# A nanobody against a Paenibacillus RNA polymerase alpha C-terminal domain protein

The target was a Paenibacillus protein containing a C-terminal domain of the kind found in the alpha subunit of DNA-directed RNA polymerase. The site combined a helical surface with loops near both ends of the chain.

Target sequence: MGSTFTATGTPLKYQFPMDEVYYKQSIYILASGSRRNPRSIARVLNALHDNGLRTIGDVLRTSLDDLLKLRNFGSTGQQILLELLENFGPGSNL

Starting nanobody: EVQLVESGGGLVQPGGSLRLSCVGSGRQFSEASFGWYRQAPGQEPEFLARITKSDRAAYADSVKGRFTISRDLAKSTVYLQMDYLKPEDTAVYYCNAFLIKRTSGAWGQGTQVTVSS

Folding the sequences together gives this model.
């Protein structure tokens, strides 16, 4: 691991540390941490779900590069997801 | 492009202290969150501490009470104060920055910490 990690190829778990108990929970619990329009949040979470990323662990094992390959999930979706992750969980209780 | 440079590593005896520094370049230092990680040979990186852009800190259980993360915006520097060091703290220590608004981040090249008598 101490070799070259690119910032966009680094799994999200290293940017958003949280207790592994959360890894099996639904991505929809992330919705509580944002001030954004609820419809925008739902669209993002639905897009992740439709791409097979259904738990928080599924998301944390991806990188930004992986997220660019998802259907119906663009740069605005990445931004919203990253904000949801930053505001969620014990690590986000920073 | 954000660049990070760690320093302050070295050889220290068990029970000793070191302060690591991570100097960031770029205008967006105040908008980033920063973390410290370590990696021993053959191991996955271990999260140690993270500080948000609002100066809130979180720590891994393995270092709570011994390590303190802080930052100095005027110097564009993040610190990791490491006290009561143990041989098992021996590793390469990396700082990490993440900029949510830019969907980007960086890792430093690392600084070696060796705890041995």
């Amino acid at each position: 691991m101490g070799s070259t990690f690119t910032a966009t190829g680094t799994p999200l778990k290293y940017q958003f540390p949280m207790d592994e108990v959360y890894y099996k929970q639904s991505i929809y619990i992330l919705a509580s941490g944002s001030r954004r329009n609820p419809r925008s949040i739902a669209r993002v979470l639905n897009a992740l779900h439709d791409n097979g990323l259904r738990t928080i662990g599924d998301v944390l094992r991806t990188s930004l590069d992986d997220l660019l390959k998802l259907r119906n999930f663009g740069s605005t979706g990445q931004q919203i997801l990253l904000e949801l992750l930053e505001n969620f969980g014990p690590g986000s209780n920073l | 492009e954000v660049q990070l440079v760690e320093s302050g590593g070295g050889l220290v005896q068990p029970g000793g202290s070191l302060r690591l520094s991570c100097v960031g370049s770029g205008r967006q230092f105040s908008e980033a969150s920063f973390g410290w990680y370590r990696q021993a040979p053959g191991q996955e990186p271990e999260f140690l501490a993270r500080i948000t852009k609002s100066d809130r800190a979180a720590y891994a259980d393995s270092v709570k009470g011994r390590f303190t993360i802080s930052r100095d915006l005027a110097k564009s520097t993040v610190y990791l104060q490491m006290d009561y060091l143990k041989p098992e703290d021996t590793a390469v220590y990396y700082c990490n920055a993440f900029l949510i608004k830019r969907t980007s981040g960086a890792w430093g090249q690392g600084t070696q910490v060796t705890v041995s008598s």

Numbering is sequential along each chain, with no antibody scheme applied. All structures and binding effects were computed, and none was measured.

At the start, the nanobody's framework (Tyr37, Glu44, Pro45, Phe47, Trp107) lay against the target's N-terminal loop, including Phe5, Tyr14 and Pro17. CDR2 reached the target's Gln15 and C-terminal tail, while CDR3 covered its Phe16 and the helical residues Leu64, Gln78, Gln79, Leu82 and Glu86.

## R50K/R56K/A57D

Think of R50K/R56K/A57D as roughly neutral for predicted binding. In CDR2, Lys50 kept arginine's hydrogen bond to the target's Gln15 backbone and added a salt bridge to Glu86. However, Lys56 lost the hydrogen bond to the target's Asn93, Asp57 only grazed Gly91, and the binder's Thr103 lost some packing. Gains and losses may have cancelled, and the start remained the running best.

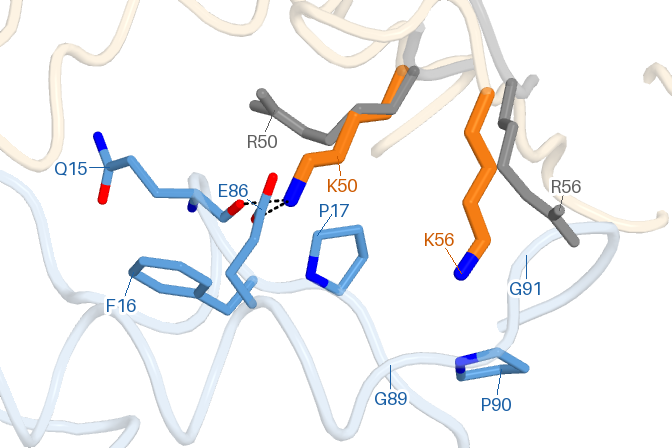
R50K and R56K near the target's Gln15, Pro17 and Glu86, with old side chains gray, new ones orange and target residues blue. Throughout, dashed lines are the polar contacts of just the one model drawn; the discussion ignores those that don't recur across predictions.

## R50K/R56Q

R50K/R56Q left predicted affinity about where it was. Lys50 again paired with the target's Glu86, while Gln56 gave up Asn93 and merely brushed Ser92. This looked like a similar trade, and it was not kept.

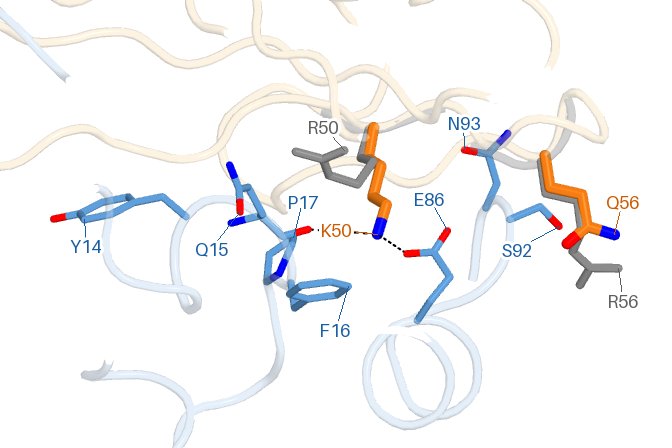
R50K and R56Q with the target's Gln15, Glu86, Ser92 and Asn93.

## F98I/K101L

According to the prediction, F98I/K101L bound much like the running best, which stayed in place. Phe98 in CDR3 had packed against the target's Gln15, Phe16, Leu64 and Leu82. In a different pose, Ile98 met Ala7 instead, and Leu101 made a backbone hydrogen bond to the target's Gln79. The large ring was apparently not indispensable.

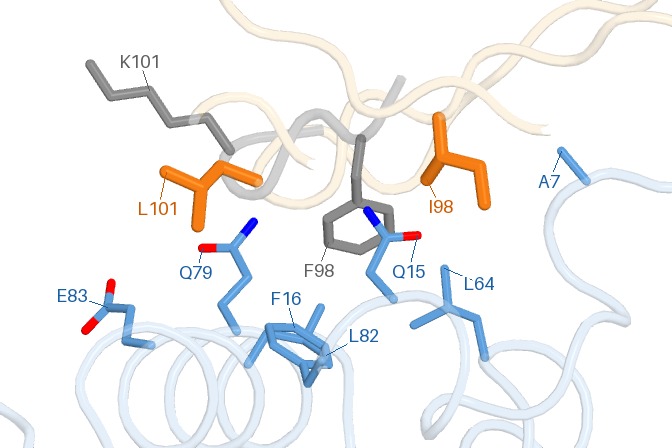
F98I and K101L with the target's Ala7, Phe16, Gln79 and Leu82.

## R50F/N96D

R50F/N96D amounted to a downgrade in predicted binding, with no reliable pose. Phenylalanine could not supply Arg50's side-chain hydrogen bond to the target's Gln15 backbone, and Asp96 put a negative charge in CDR3 beside that same glutamine. Either could have been responsible.

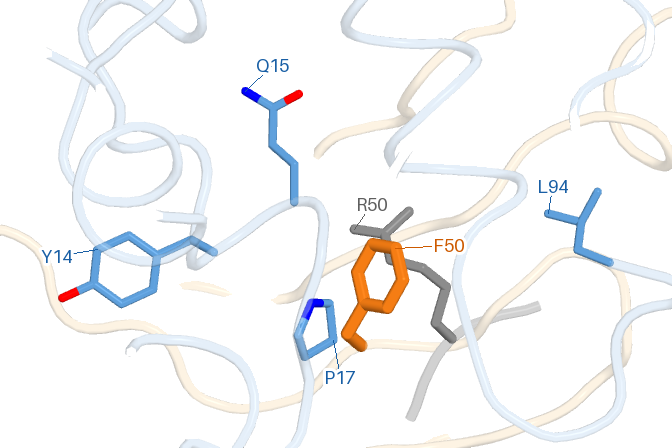
R50F beside the target's Tyr14, Gln15 and Pro17.

## R50K/A58S/T103V

R50K/A58S/T103V improved predicted affinity and became the running best. Lys50 held both the Gln15 backbone and Glu86 of the target, while Ser58 lost alanine's contact with Leu94. In CDR3, Val103 kept threonine's packing on the target's Leu64, Gln78 and Leu82 and added Gln79. Replacing a hydroxyl with a methyl plausibly suited this leucine-lined patch, although no substitution was tested alone.

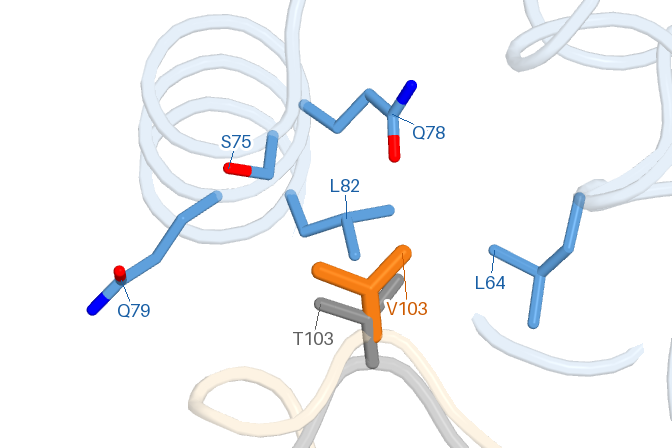
T103V against the target's Leu64, Gln78, Gln79 and Leu82.

## N96K/A106L

The model had N96K/A106L binding far worse than the running best and could not place it confidently. Asn96 now hydrogen-bonded to the target's Gln15, and Ala106 sat at the edge of Ala7. Larger side chains at both CDR3 positions may have crowded the target's loop.

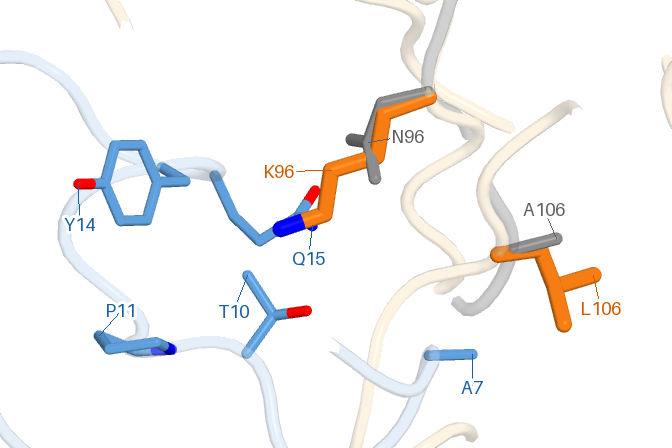
N96K and A106L, overlaid on the earlier design's pose, near the target's Ala7, Tyr14 and Gln15.

## N96Q/S104D

N96Q/S104D was a large step down in predicted binding, and its pose was uncertain. Gln96 kept the amide but extended it by a methylene, perhaps spoiling the bond to the target's Gln15. Asp104 brought charge to where serine had skimmed the target's hydrophobic Leu64.

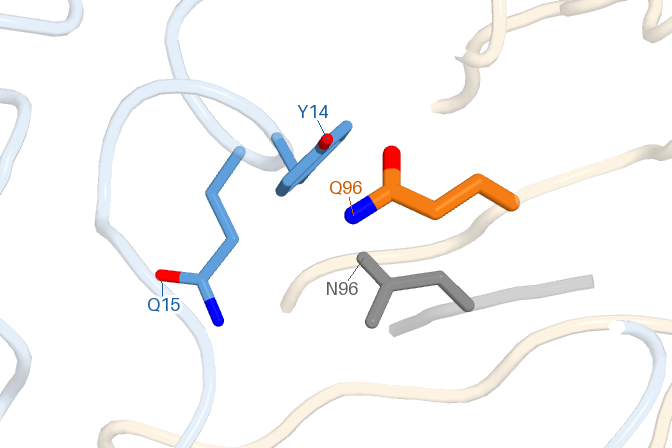
N96Q beside the target's Tyr14 and Gln15.

## F98V/V103P/S104L

F98V/V103P/S104L sharply weakened predicted affinity, leaving no dependable complex. It altered both Phe98 and Val103, which had shared the target's Leu64 and Leu82, and enlarged the peripheral Ser104. Proline may have distorted the CDR3 backbone, but the three effects could not be separated.

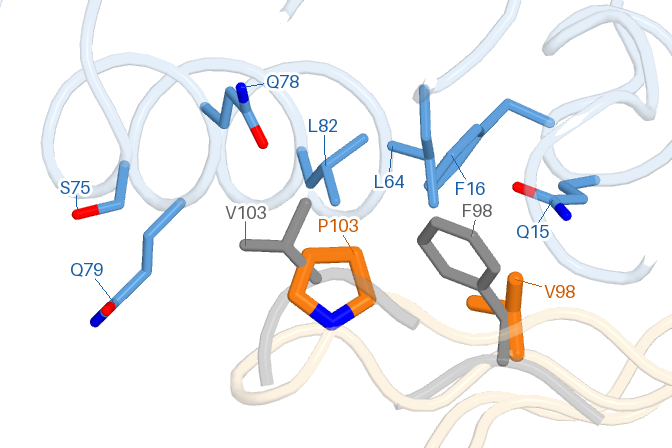
V103P and F98V with the target's Phe16, Leu64, Gln79 and Leu82.

## N96T/V103M/A106W

By the prediction, N96T/V103M/A106W bound worse than the running best. Thr96 lost the target's Gln15, Met103 lost Gln79, and Trp106 found Thr4. The pose shifted, giving the binder's Ser33 a hydrogen bond to Glu86, but Tyr37 and Pro45 stopped packing on the target's Tyr14, and Trp107 lost its bond to Thr10. The new contacts apparently did not repay the loosened framework.

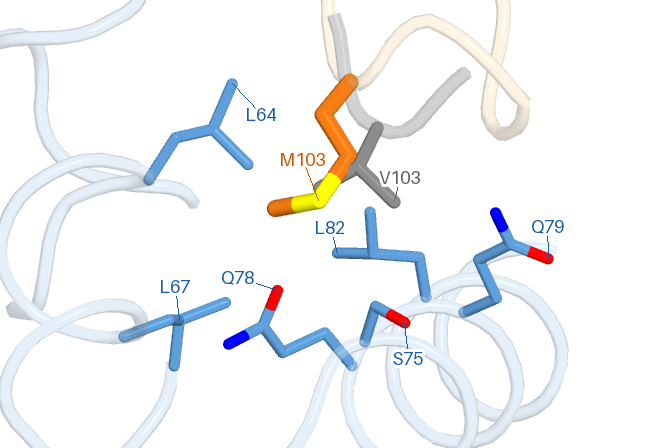
V103M against the target's Leu64, Gln78, Gln79 and Leu82.

## F98Y/S104A

F98Y/S104A counted as a loss for predicted binding, with no settled pose. Ala104 trimmed a residue that hardly touched the target, while Tyr98 added a hydroxyl to a ring packed against the target's Phe16, Leu64 and Leu82. That polar group may have been hard to accommodate.

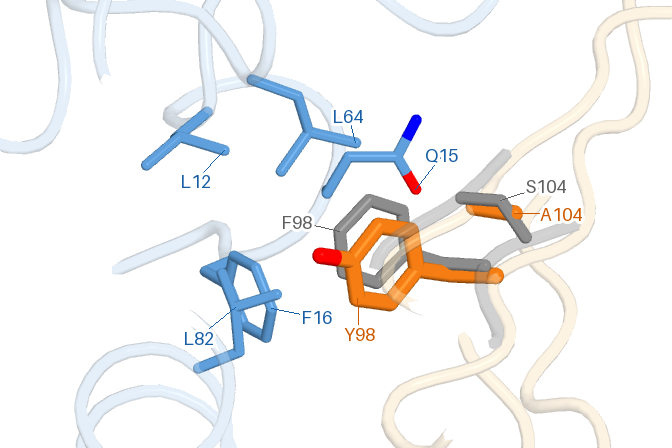
F98Y and S104A near the target's Phe16, Leu64 and Leu82.

## S33D/F98M

S33D/F98M greatly reduced predicted affinity, and no convincing pose emerged. Ser33 in CDR1 had lain just within reach of the target's Glu86, so an aspartate there would probably be repelled. Met98 also replaced the packed ring with a flexible chain.

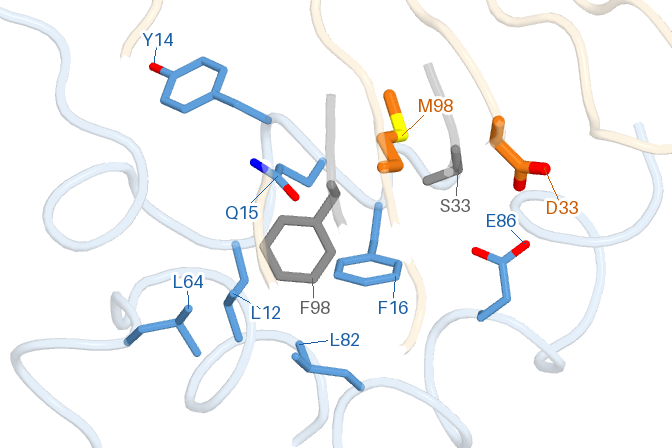
F98M and S33D near the target's Phe16, Leu82 and Glu86.

## R56Y/N96S

The R56Y/N96S mutant was predicted to bind less well than the running best, in a doubtful orientation. Arg56 no longer had a steady target contact to lose, so suspicion fell more on Ser96, possibly too short to reach the target's Gln15.

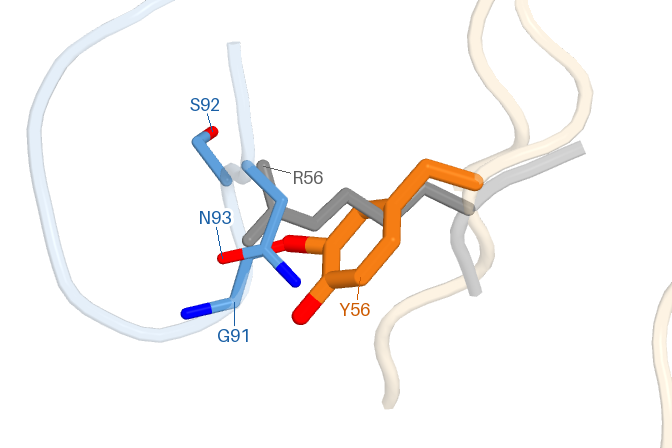
R56Y near the target's Gly91, Ser92 and Asn93.

## T52V/N96P/G105D

Think of T52V/N96P/G105D as a major downgrade in predicted binding, with the pose unresolved. Thr52 in CDR2 had only grazed the target's Glu86. Pro96 removed the amide that bonded to Gln15, and Asp105 placed a charge near the target's nonpolar Ala7 and Leu64. Both could also have strained CDR3.

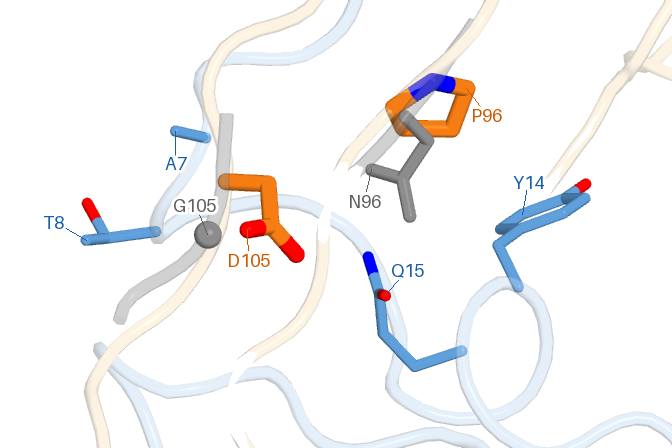
G105D and N96P, superposed on the earlier design's pose, near the target's Ala7, Tyr14 and Gln15.

## K50R/S54D

K50R/S54D weakened predicted affinity. Arg50 kept the bond to the target's Gln15 backbone and packed on Gln15 and Pro17, but lost the Glu86 salt bridge. The binder's Glu44 and Asn96 also lost their hydrogen bonds to Tyr14 and Gln15, respectively. Position 54 made no steady contact before or after, which suggested that lysine fitted position 50 better than arginine.

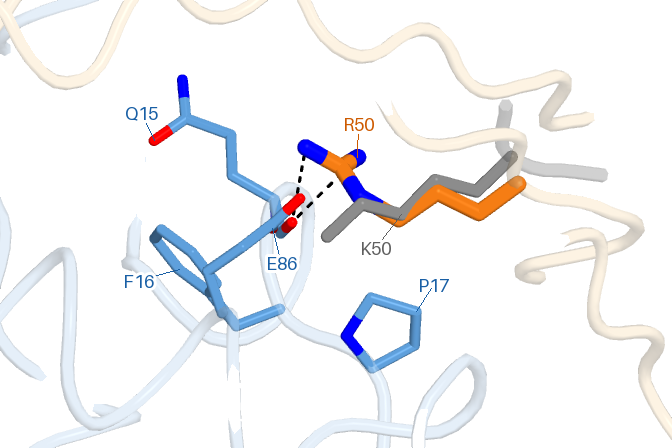
K50R with the target's Gln15, Pro17 and Glu86.

## S33R/G105T

According to the prediction, S33R/G105T bound better, and it became the running best. Arg33 formed a salt bridge with the target's Glu86 and hydrogen-bonded to the Gln15 backbone, which Lys50 released. Thr105 hydrogen-bonded to Gln15 and packed on Leu64, suiting a spot that was part polar and part greasy. Two marginal positions had become real contacts, and the framework gained others with the target's Ser3, Thr4 and Phe5, though Trp107 left Tyr14.

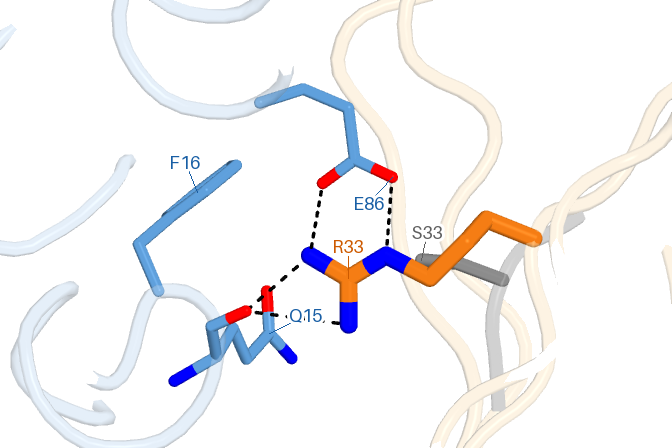
S33R with the target's Gln15, Phe16 and Glu86.

## S58Y/F98Y

S58Y/F98Y was a step back in predicted binding. Tyr58 gained packing on the target's Pro90. Tyr98 hydrogen-bonded to Glu86 but left Leu64 and Leu82, and the binder's Arg33 lost the Gln15 backbone. The hydroxyl may have disturbed the polar network around Glu86.

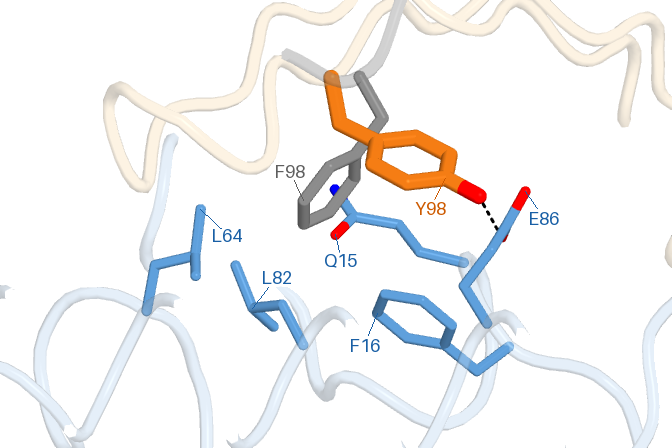
F98Y among the target's Gln15, Phe16, Leu82 and Glu86.

## K50D/S58G

K50D/S58G cut predicted affinity severely and gave no trustworthy pose. Asp50 reversed the charge that had paired with the target's Glu86, presumably turning attraction into repulsion. Ser58 had made no steady contact, though glycine could have loosened CDR2.

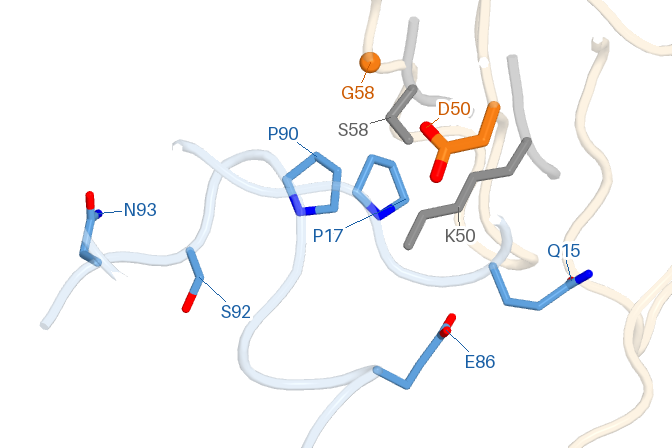
K50D and S58G near the target's Pro17, Glu86 and Pro90.

## F98V/K101A

The model had F98V/K101A binding far better, and it became the running best. Val98 retained only the target's Phe16, and Ala101, like the lysine, barely reached Gln79. The binder's Thr105 gained a hydrogen bond to the Ala7 backbone and packing on Gln15, and Trp107 returned to Tyr14, while a few contacts went, including Val103's with Leu82.

Smaller side chains may have let CDR3 settle against the target's loop, but the contacts did not explain so large a gain. F98V had also appeared in the far poorer F98V/V103P/S104L, so its value apparently depended on its neighbours.

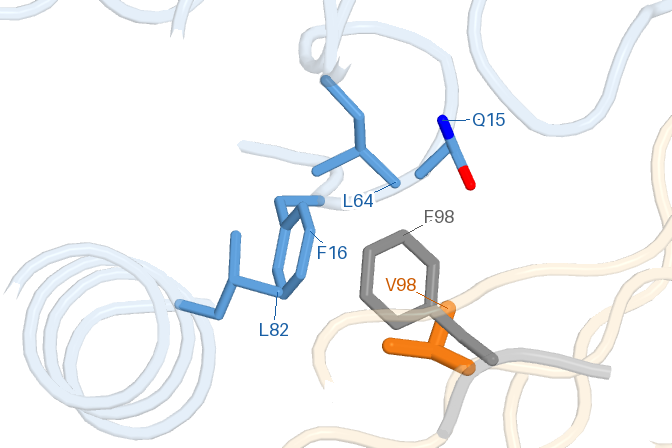
F98V with the target's Gln15, Phe16, Leu64 and Leu82.

## The overall best design

The best design carried S33R/R50K/A58S/F98V/K101A/T103V/G105T. It was predicted to bind far better than the start, with a confidently modelled interface.

Final sequence: EVQLVESGGGLVQPGGSLRLSCVGSGRQFSEARFGWYRQAPGQEPEFLAKITKSDRASYADSVKGRFTISRDLAKSTVYLQMDYLKPEDTAVYYCNAVLIARVSTAWGQGTQVTVSS

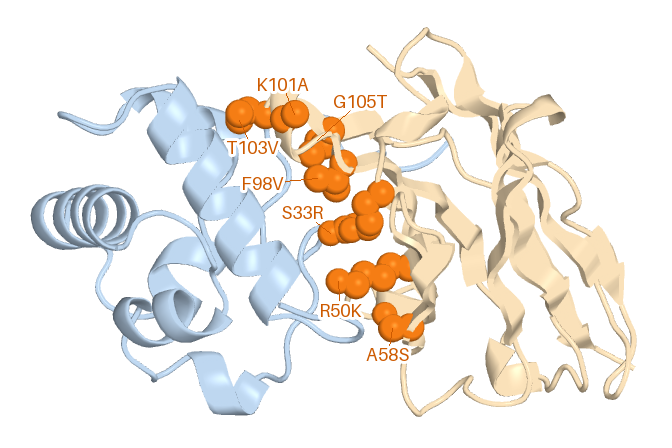
The whole final complex, with the target pale blue, the binder pale orange and side chains that differ from the start as orange spheres.

## What this target wants

The predictions favored positive charge facing the target's Glu86, supplied by the binder's Arg33 and Lys50. They also favored hydrogen bonds to the target's Gln15 from Arg33 and Thr105, and an intact framework face (Tyr37, Glu44, Pro45, Phe47, Tyr94, Trp107) against its Phe5, Thr10, Tyr14 and Pro17.

In CDR3, the preferred side chains were modest and nonpolar: Val98 on the target's Phe16, Ile100 on Leu82, Glu83 and Glu86, and Val103 on Gln78 and Gln79, with a small Ala101 alongside. Asn96 seemed worth keeping, since every mutant that replaced it fared worse, although it was not among the final contacts.

The predictions argued against aspartate at binder positions 33, 50, 104 and 105, proline at 96 or 103, tyrosine at 98 and bulk at 106. Because substitutions always came in combination, each of these preferences remains an inference.